Mutating a nanobody against a putative GCN5-related N-acetyltransferase

The target was a putative GCN5-related N-acetyltransferase from Flavobacteriales.

Target sequence: MTIIPKKFSKLDIPIRVAWINDERINKSMSFSLPASIEATEAWFVNNIGNTKRADFSFFNEFGELIAMGGFTNINQQSQNAEFYIMVNPNMQGKGIGKQVSIWLFNYGFSVVKLNKIYLYTDDDNIKAYNIYEKAGFVLEGTLRQHHFRKNTWTNKRFYGLLRAEWNTKHWKKNIYNEV

Starting nanobody, numbered sequentially along the chain: QVQLVESGGALVQPGGSLRLSCAASGFSFKTYGMRWYRQAPGKEREWVAAIAYDADFITYEDSVKGRFTISRDDARNTVYLQMNSLKPEDTAVYYCAAVNPLKVTATDPVKNVKHWGQGTQVTVSS

Co-folded model of the target and the binder:
Amino acid sequence: MTIIPKKFSKLDIPIRVAWINDERINKSMSFSLPASIEATEAWFVNNIGNTKRADFSFFNEFGELIAMGGFTNINQQSQNAEFYIMVNPNMQGKGIGKQVSIWLFNYGFSVVKLNKIYLYTDDDNIKAYNIYEKAGFVLEGTLRQHHFRKNTWTNKRFYGLLRAEWNTKHWKKNIYNEV
Amino acid sequence: QVQLVESGGALVQPGGSLRLSCAASGFSFKTYGMRWYRQAPGKEREWVAAIAYDADFITYEDSVKGRFTISRDDARNTVYLQMNSLKPEDTAVYYCAAVNPLKVTATDPVKNVKHWGQGTQVTVSS
């Protein structure tokens, strides 16, 4: 599938708000809910020139928004950042998450010059952590009762990927073998 | 009530030009993706061009690239298709289509179209 990255723009805000408020997105991510247009516009303005984030929108060849993602908590001195991705909730299971993630990892290591990319995922999100393990992420810990949602505490897994590991990982080499 | 009304279809000689228009009403035009499709006799409806809610994002089917230009006027709720260097293979009924970016469910461009116009006939013949 063709993916076309663009910096997140104010024109994308209505779709971002709709995705964050969609249960298929927010059940696996930590957002303040409900998201609003006004709050997201303020967030967008406050992020102009913010070098601690890099936020992208990803489009297909028809101009449809297929994913959003990027990096948060970019630490220039330690050269690490947290990765996030949202795939269009109506386009799940089509390999979009993998293609967009590979683009973002390449961007993070090559353009942002990161040494390490990290992420959190819920311990019961088997699909997510299996994907990241196949990408070469290494489990670094389980954070006990770290996420409160649906009136219960759940564990989170913390995963890291080093630049040197990404350069040698099969997922970078095998992107075109998955459907 | 959603309406899409195409106009500008005509009979034209090979190498000629036409400009198609599509007037839209009944939805928030500026937040929708707009597309042109065409259907030749005995063939399936096929995508021709797309313009996103972000009007700088424009894509074309390979056979029309460089000859056709899609544009939109959000103030007039209208999408255009400027067709140059027309060929007999361009003969078809041309349809305007509106796509809600929040309702896109697949990469098949026809399946994502919720609202179709009635079409306008373009005939390229000697």

All structures and binding outcomes here were computed predictions, and none was measured in an experiment.

The first mutant, F57V, was predicted to bind far better than the starting nanobody. In the binder's CDR2, Phe57 had rested against target Ile4, Lys6, Phe59 and Gly63, whereas valine kept only Phe59. Its neighbors gained contacts, however: binder Ala52 reached target Phe59, while Asp54 packed against target Lys6 and Asp56 formed a salt bridge with it. The smaller side chain probably let the loop settle closer. F57V was carried forward.

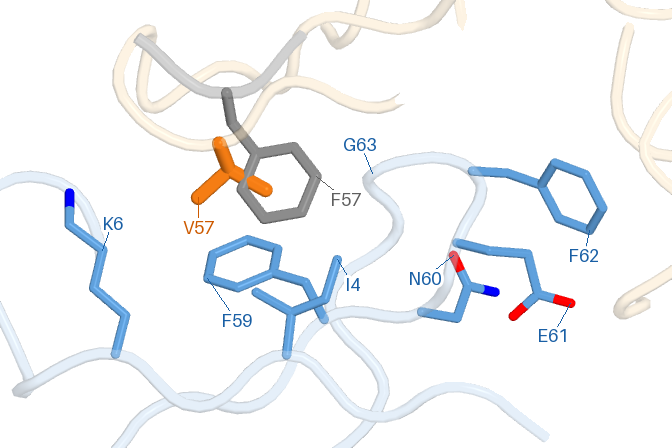
F57V near target Ile4, Lys6, Phe59 and Gly63, with the old side chain gray, the new one orange and target residues blue. These views use one predicted model apiece and draw its polar contacts as dashes; the text follows the consensus of the predictions, so the two can differ.

D54G+L102W had a large negative predicted effect relative to the best design so far. Glycine removed binder Asp54's salt bridge to target Lys6, and binder Asp56 lost its own as well. In CDR3, tryptophan lay against target Pro14 and Ile15, giving up leucine's contact with Ala18 and backbone hydrogen bond to Asn90. Either mutation could have been responsible.

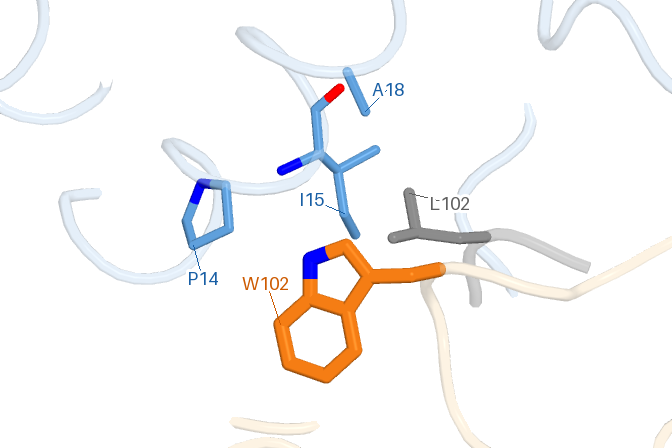
L102W beside target Pro14, Ile15 and Ala18.

D54Y+P109Y was expected to be a weaker binder. Binder Tyr54 hydrogen-bonded to target Ser9 and Asp12 but could not replace the salt bridge to Lys6. In CDR3, Tyr109 kept proline's contact with target Phe62 and added a hydrogen bond to Glu64, while binder Asn112 lost its bond to that glutamate. The new contacts apparently did not repay the losses.

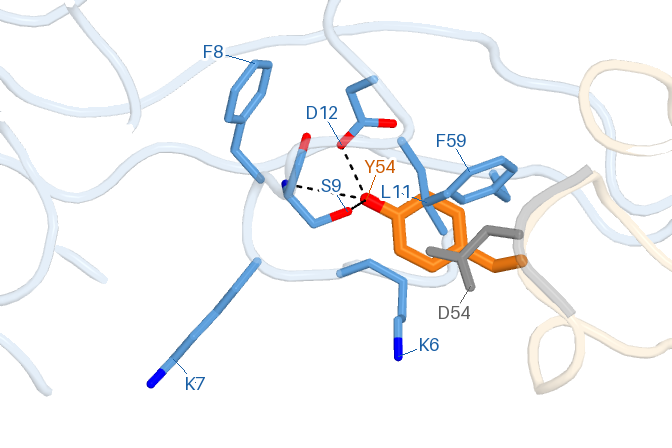
D54Y among target Lys6, Ser9, Leu11, Asp12 and Phe59.

Y53V+V57N+L102W+T105Y was computed to be highly unfavorable. It altered CDR2 residues that had covered target Leu11, Asp12, Ile15 and Phe59, along with CDR3 residues touching Ile15, Ala18 and Asn90. The mutant could not be placed reliably on the target, so its new contacts were unknown.

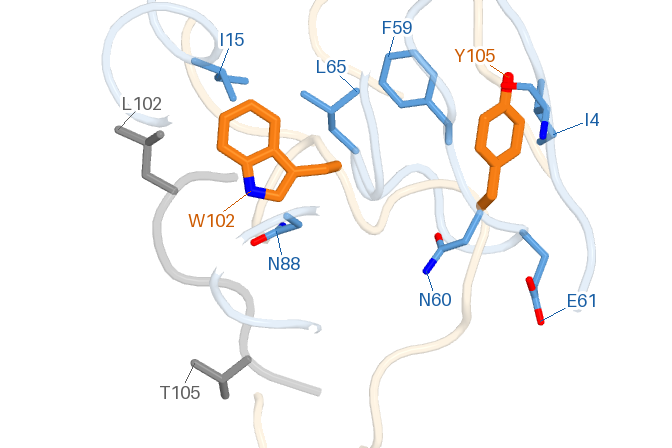
L102W+T105Y laid onto the earlier design's pose, with target residues including Ile15, Leu65 and Asn88.

For D54Y+V104I, the predicted effect was negative. In CDR3, isoleucine touched target Glu64 and Met91 just as valine had. Binder Tyr54 again traded the salt bridge with target Lys6 for broader packing and hydrogen bonds to Ser9 and Asp12. This repeat cast suspicion on D54Y, although it was never tried alone.

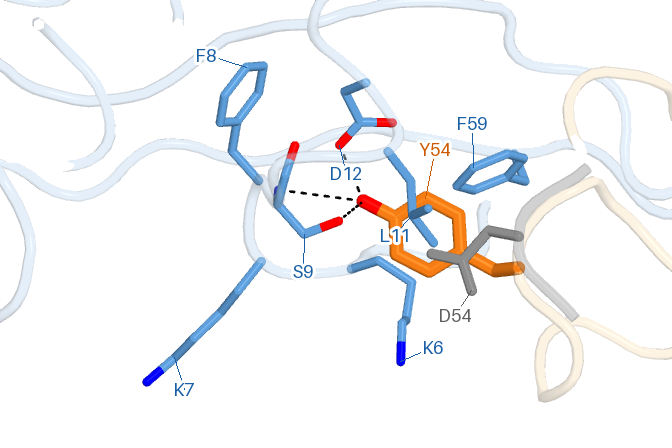
D54Y with target Lys6, Ser9, Asp12 and their neighbors.

A52G+I58T was predicted to be tolerated, leaving binding about the same. Binder Ala52 had packed against target Phe59 and Gly63, and glycine only grazed Gly63, which binder Val57 now reached. Position 58, also in CDR2, made no lasting contact as either residue. Some contacts with target Lys6 and Glu64 lapsed at no evident net cost. Neither mutation was kept.

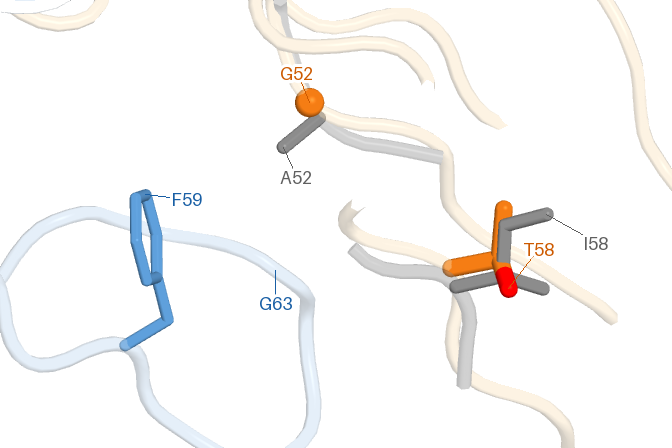
A52G+I58T near target Phe59 and Gly63.

A106S was predicted to be advantageous. As alanine or serine, this CDR3 residue merely brushed target Glu64 and Met91, so its own contacts did not explain the gain. Nearby, binder Val104 acquired a backbone hydrogen bond to target Asn88, suggesting that serine acted through the shape of the loop. A106S joined F57V in the best design so far.

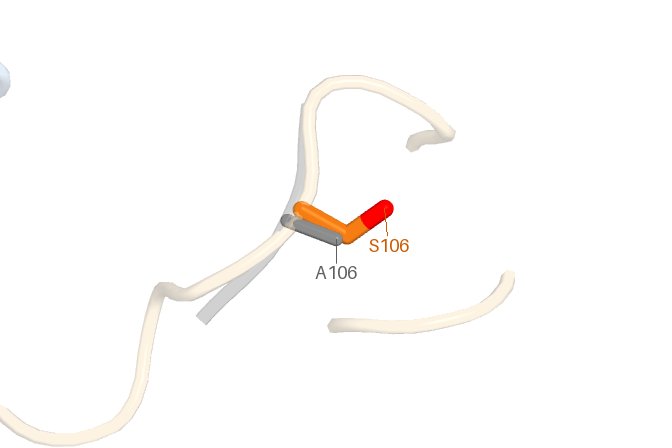
A106S, with no target residue close enough to be drawn.

The R35W mutant was predicted to bind worse. Arg35, in the binder's CDR1, had formed a salt bridge with target Glu64. Tryptophan still touched that glutamate and hydrogen-bonded to the backbone of target Phe62, but binder Ala50 lost contact with Phe62. A bulky neutral ring seemed a poor substitute for the charge pair.

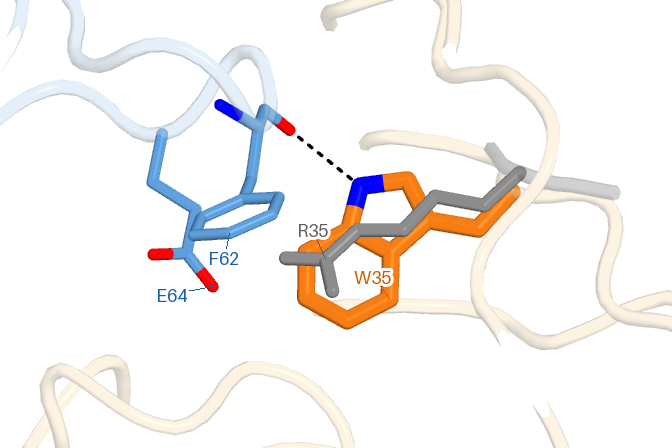
R35W beside target Phe62 and Glu64.

K30R+V104T was computed to be unfavorable. Position 30 in CDR1 had no stable target contact before or after. Binder Thr104 stayed against target Glu64 but lost valine's packing with Met91 and backbone hydrogen bond to Asn88. Threonine resembles valine in shape, so its polar hydroxyl was a plausible cause, though K30R could not be excluded.

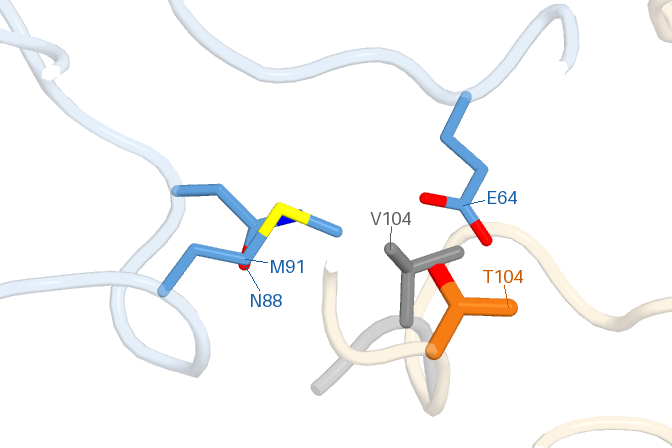
V104T with target Glu64, Asn88 and Met91.

Y53F was expected to give a weaker binder. In CDR2, Tyr53 had packed against target Leu11, Asp12, Ile15 and Phe59 and hydrogen-bonded to Asp12. Phenylalanine kept Ile15 and Phe59 and reached Leu65, but let go of Leu11 and Asp12. The hydroxyl probably held the ring against the target helix, and a new hydrogen bond from binder Asp54 to target Ser9 did not compensate.

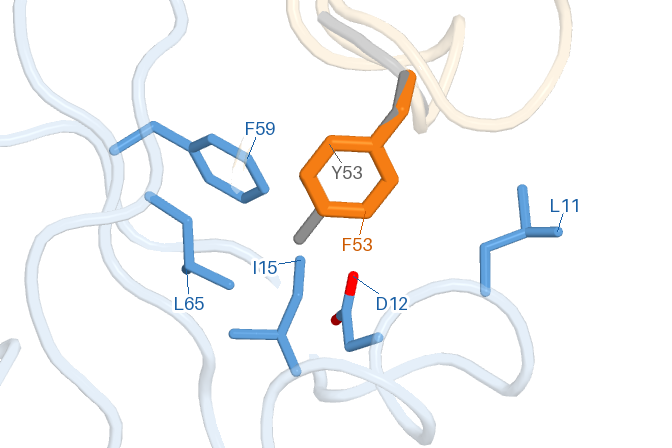
Y53F among target Leu11, Asp12, Ile15, Phe59 and Leu65.

A50V+Y53M+V57Y+V104L was predicted to be severely damaging, and no trustworthy complex emerged. It removed the binder's Tyr53 ring, returned an aromatic residue to position 57, and enlarged side chains that had faced target Phe62, Glu64 and Met91. Earlier mutants made Y53M and V57Y suspects, but the effects could not be separated.

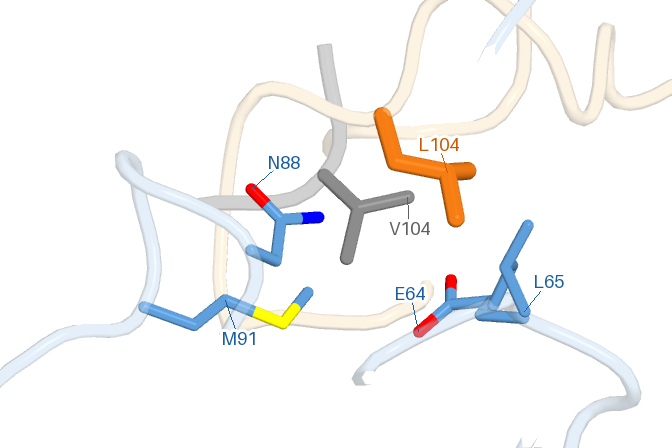
V104L near target Glu64, Leu65, Asn88 and Met91.

Y53V alone was predicted to bind far worse, leaving the nanobody's placement uncertain. Valine has no hydroxyl to offer target Asp12 and was presumably too short to span Leu11, Ile15 and Phe59. Together with the milder loss from Y53F, this suggested that both the ring and its hydroxyl mattered.

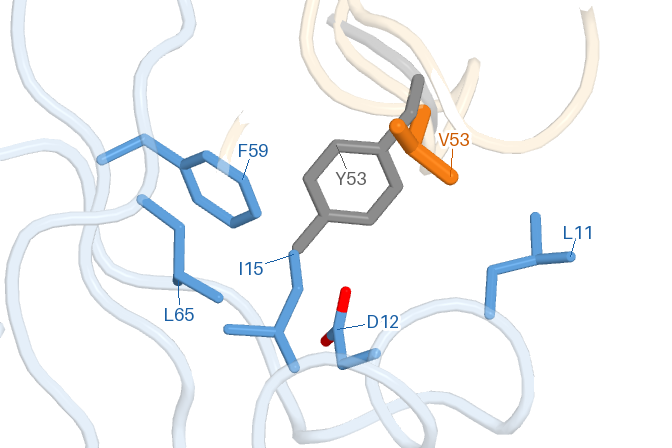
Y53V with target Leu11, Asp12, Ile15 and Phe59.

The predicted effect of T107I was neutral. In CDR3, threonine had only skimmed target Met1, Met91 and Lys94, while isoleucine settled against Lys94. Extra packing on a flexible lysine in a target loop appeared to be worth little, and the mutation was not retained.

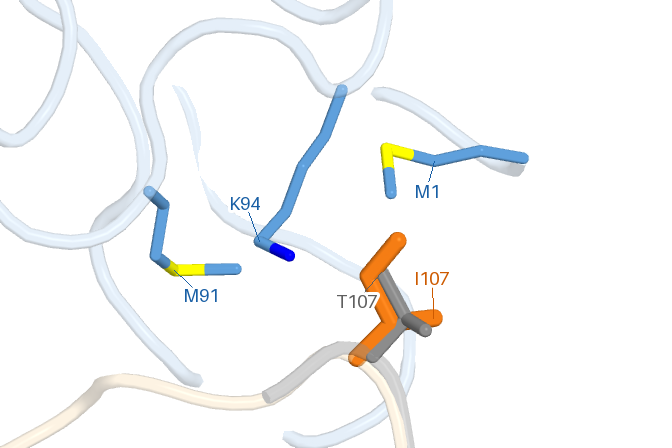
T107I near target Met1, Met91 and Lys94.

R35D+Y53F+D56S+V99L was expected to be a much weaker binder, and its pose was too uncertain to read. The mutations removed the binder groups that had formed salt bridges with target Glu64 and Lys6 and a hydrogen bond with Asp12. Binder Asp35 may also have repelled target Glu64, which Val99 in CDR3 had scarcely touched.

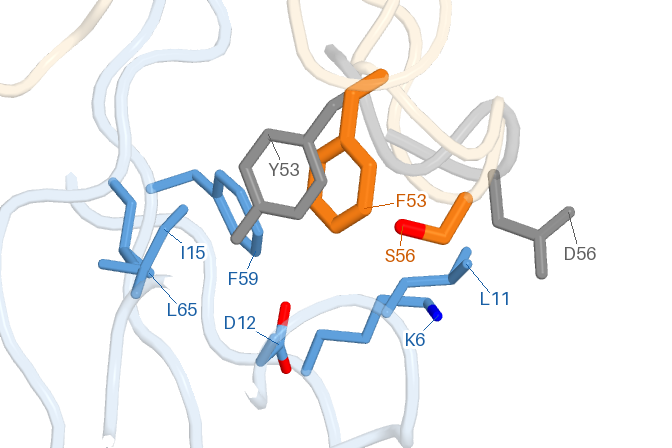
Y53F+D56S laid onto the earlier design's pose, with target Lys6, Leu11, Asp12, Ile15 and Phe59.

A50G+V110E was computed to be favorable. Glycine gave up the contact between Ala50 in CDR2 and target Phe62, and position 110 in CDR3 had no steady partner as either residue. Binder Thr107 came to rest against target Lys94, but the contacts did not account for the gain or show which mutation produced it. Both were carried forward.

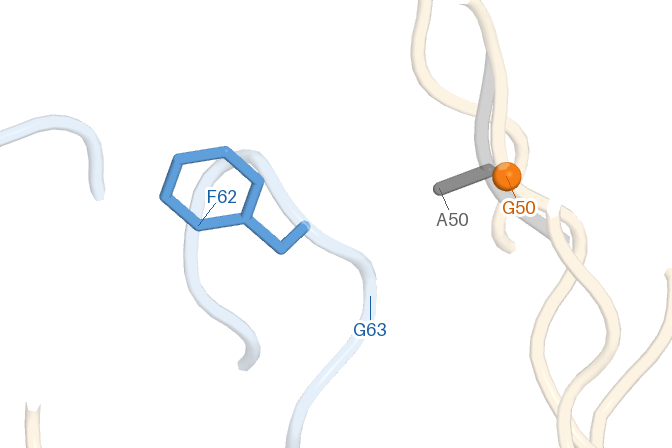
A50G beside target Phe62 and Gly63.

G33I+G50A+T59S+K114D had a positive predicted effect over the best design so far. In CDR1, Ile33 packed against target Gly63 and Glu64, where glycine had made no lasting contact. Restored binder Ala50 met target Phe62 again, Ser59 kept threonine's hydrogen bond to the backbone of target Glu61, and position 114 in CDR3 still had no steady partner.

Elsewhere, binder Arg35 gained packing and a hydrogen bond to the backbone at target Phe62, and binder Leu102 reached target Pro14. Binder Asp54 lost its salt bridge to target Lys6 but also escaped the like charge of Asp12. Filling the space at position 33 may have helped, although no mutant isolated it. All four mutations were kept.

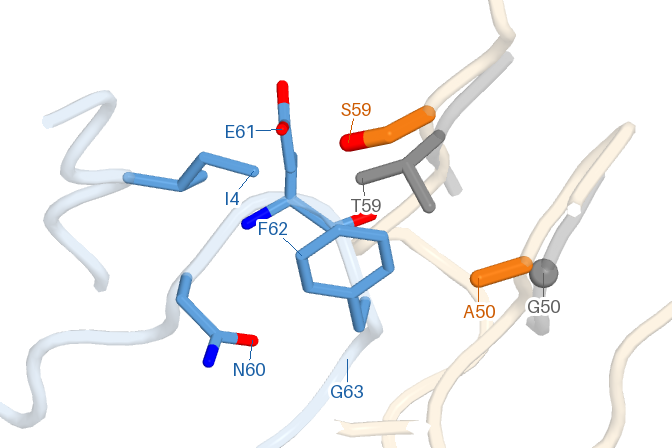
T59S+G50A near target Glu61, Phe62 and Gly63.

The best design overall was G33I+F57V+T59S+A106S+V110E+K114D, which was predicted to bind far better than the starting nanobody and had a confidently modelled interface.

Final sequence: QVQLVESGGALVQPGGSLRLSCAASGFSFKTYIMRWYRQAPGKEREWVAAIAYDADVISYEDSVKGRFTISRDDARNTVYLQMNSLKPEDTAVYYCAAVNPLKVTSTDPEKNVDHWGQGTQVTVSS

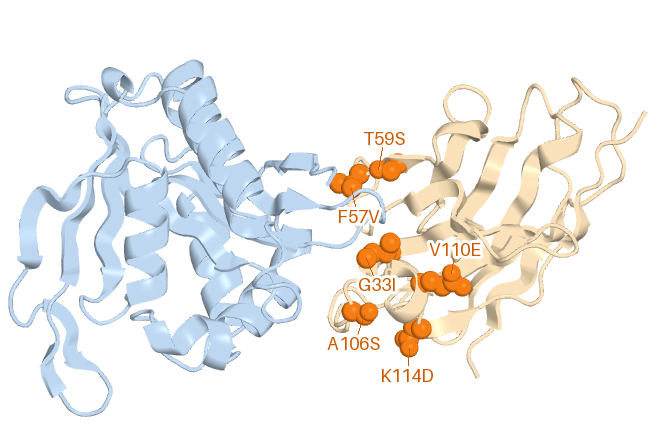
The whole final complex, with the target pale blue, the binder pale orange and side chains that differ from the start as orange spheres.

Against this target, the predictions favored a tyrosine at binder position 53, with its ring on target Leu11, Ile15 and Phe59 and its hydroxyl bonded to Asp12. They preferred arginine at 35, paired with target Glu64, and a compact valine over phenylalanine at 57, beside an Asp56 that paired with target Lys6. In CDR3 they favored serine at 106, and the best design retained aliphatic Leu102 against target Pro14 and Ile15, and Val104 against Glu64. Binder Ile33, Trp47, Ala50, Ser59 and Pro109 lined the target loop from Glu61 to Glu64, though their separate contributions remained untested.

The predictions argued against shrinking binder Tyr53 or removing its hydroxyl, giving up the positive charge at 35, and placing a bulky ring at 57. Glycine or tyrosine at 54, tryptophan at 102 and threonine at 104 also looked best avoided, with less certainty because each appeared only alongside other mutations.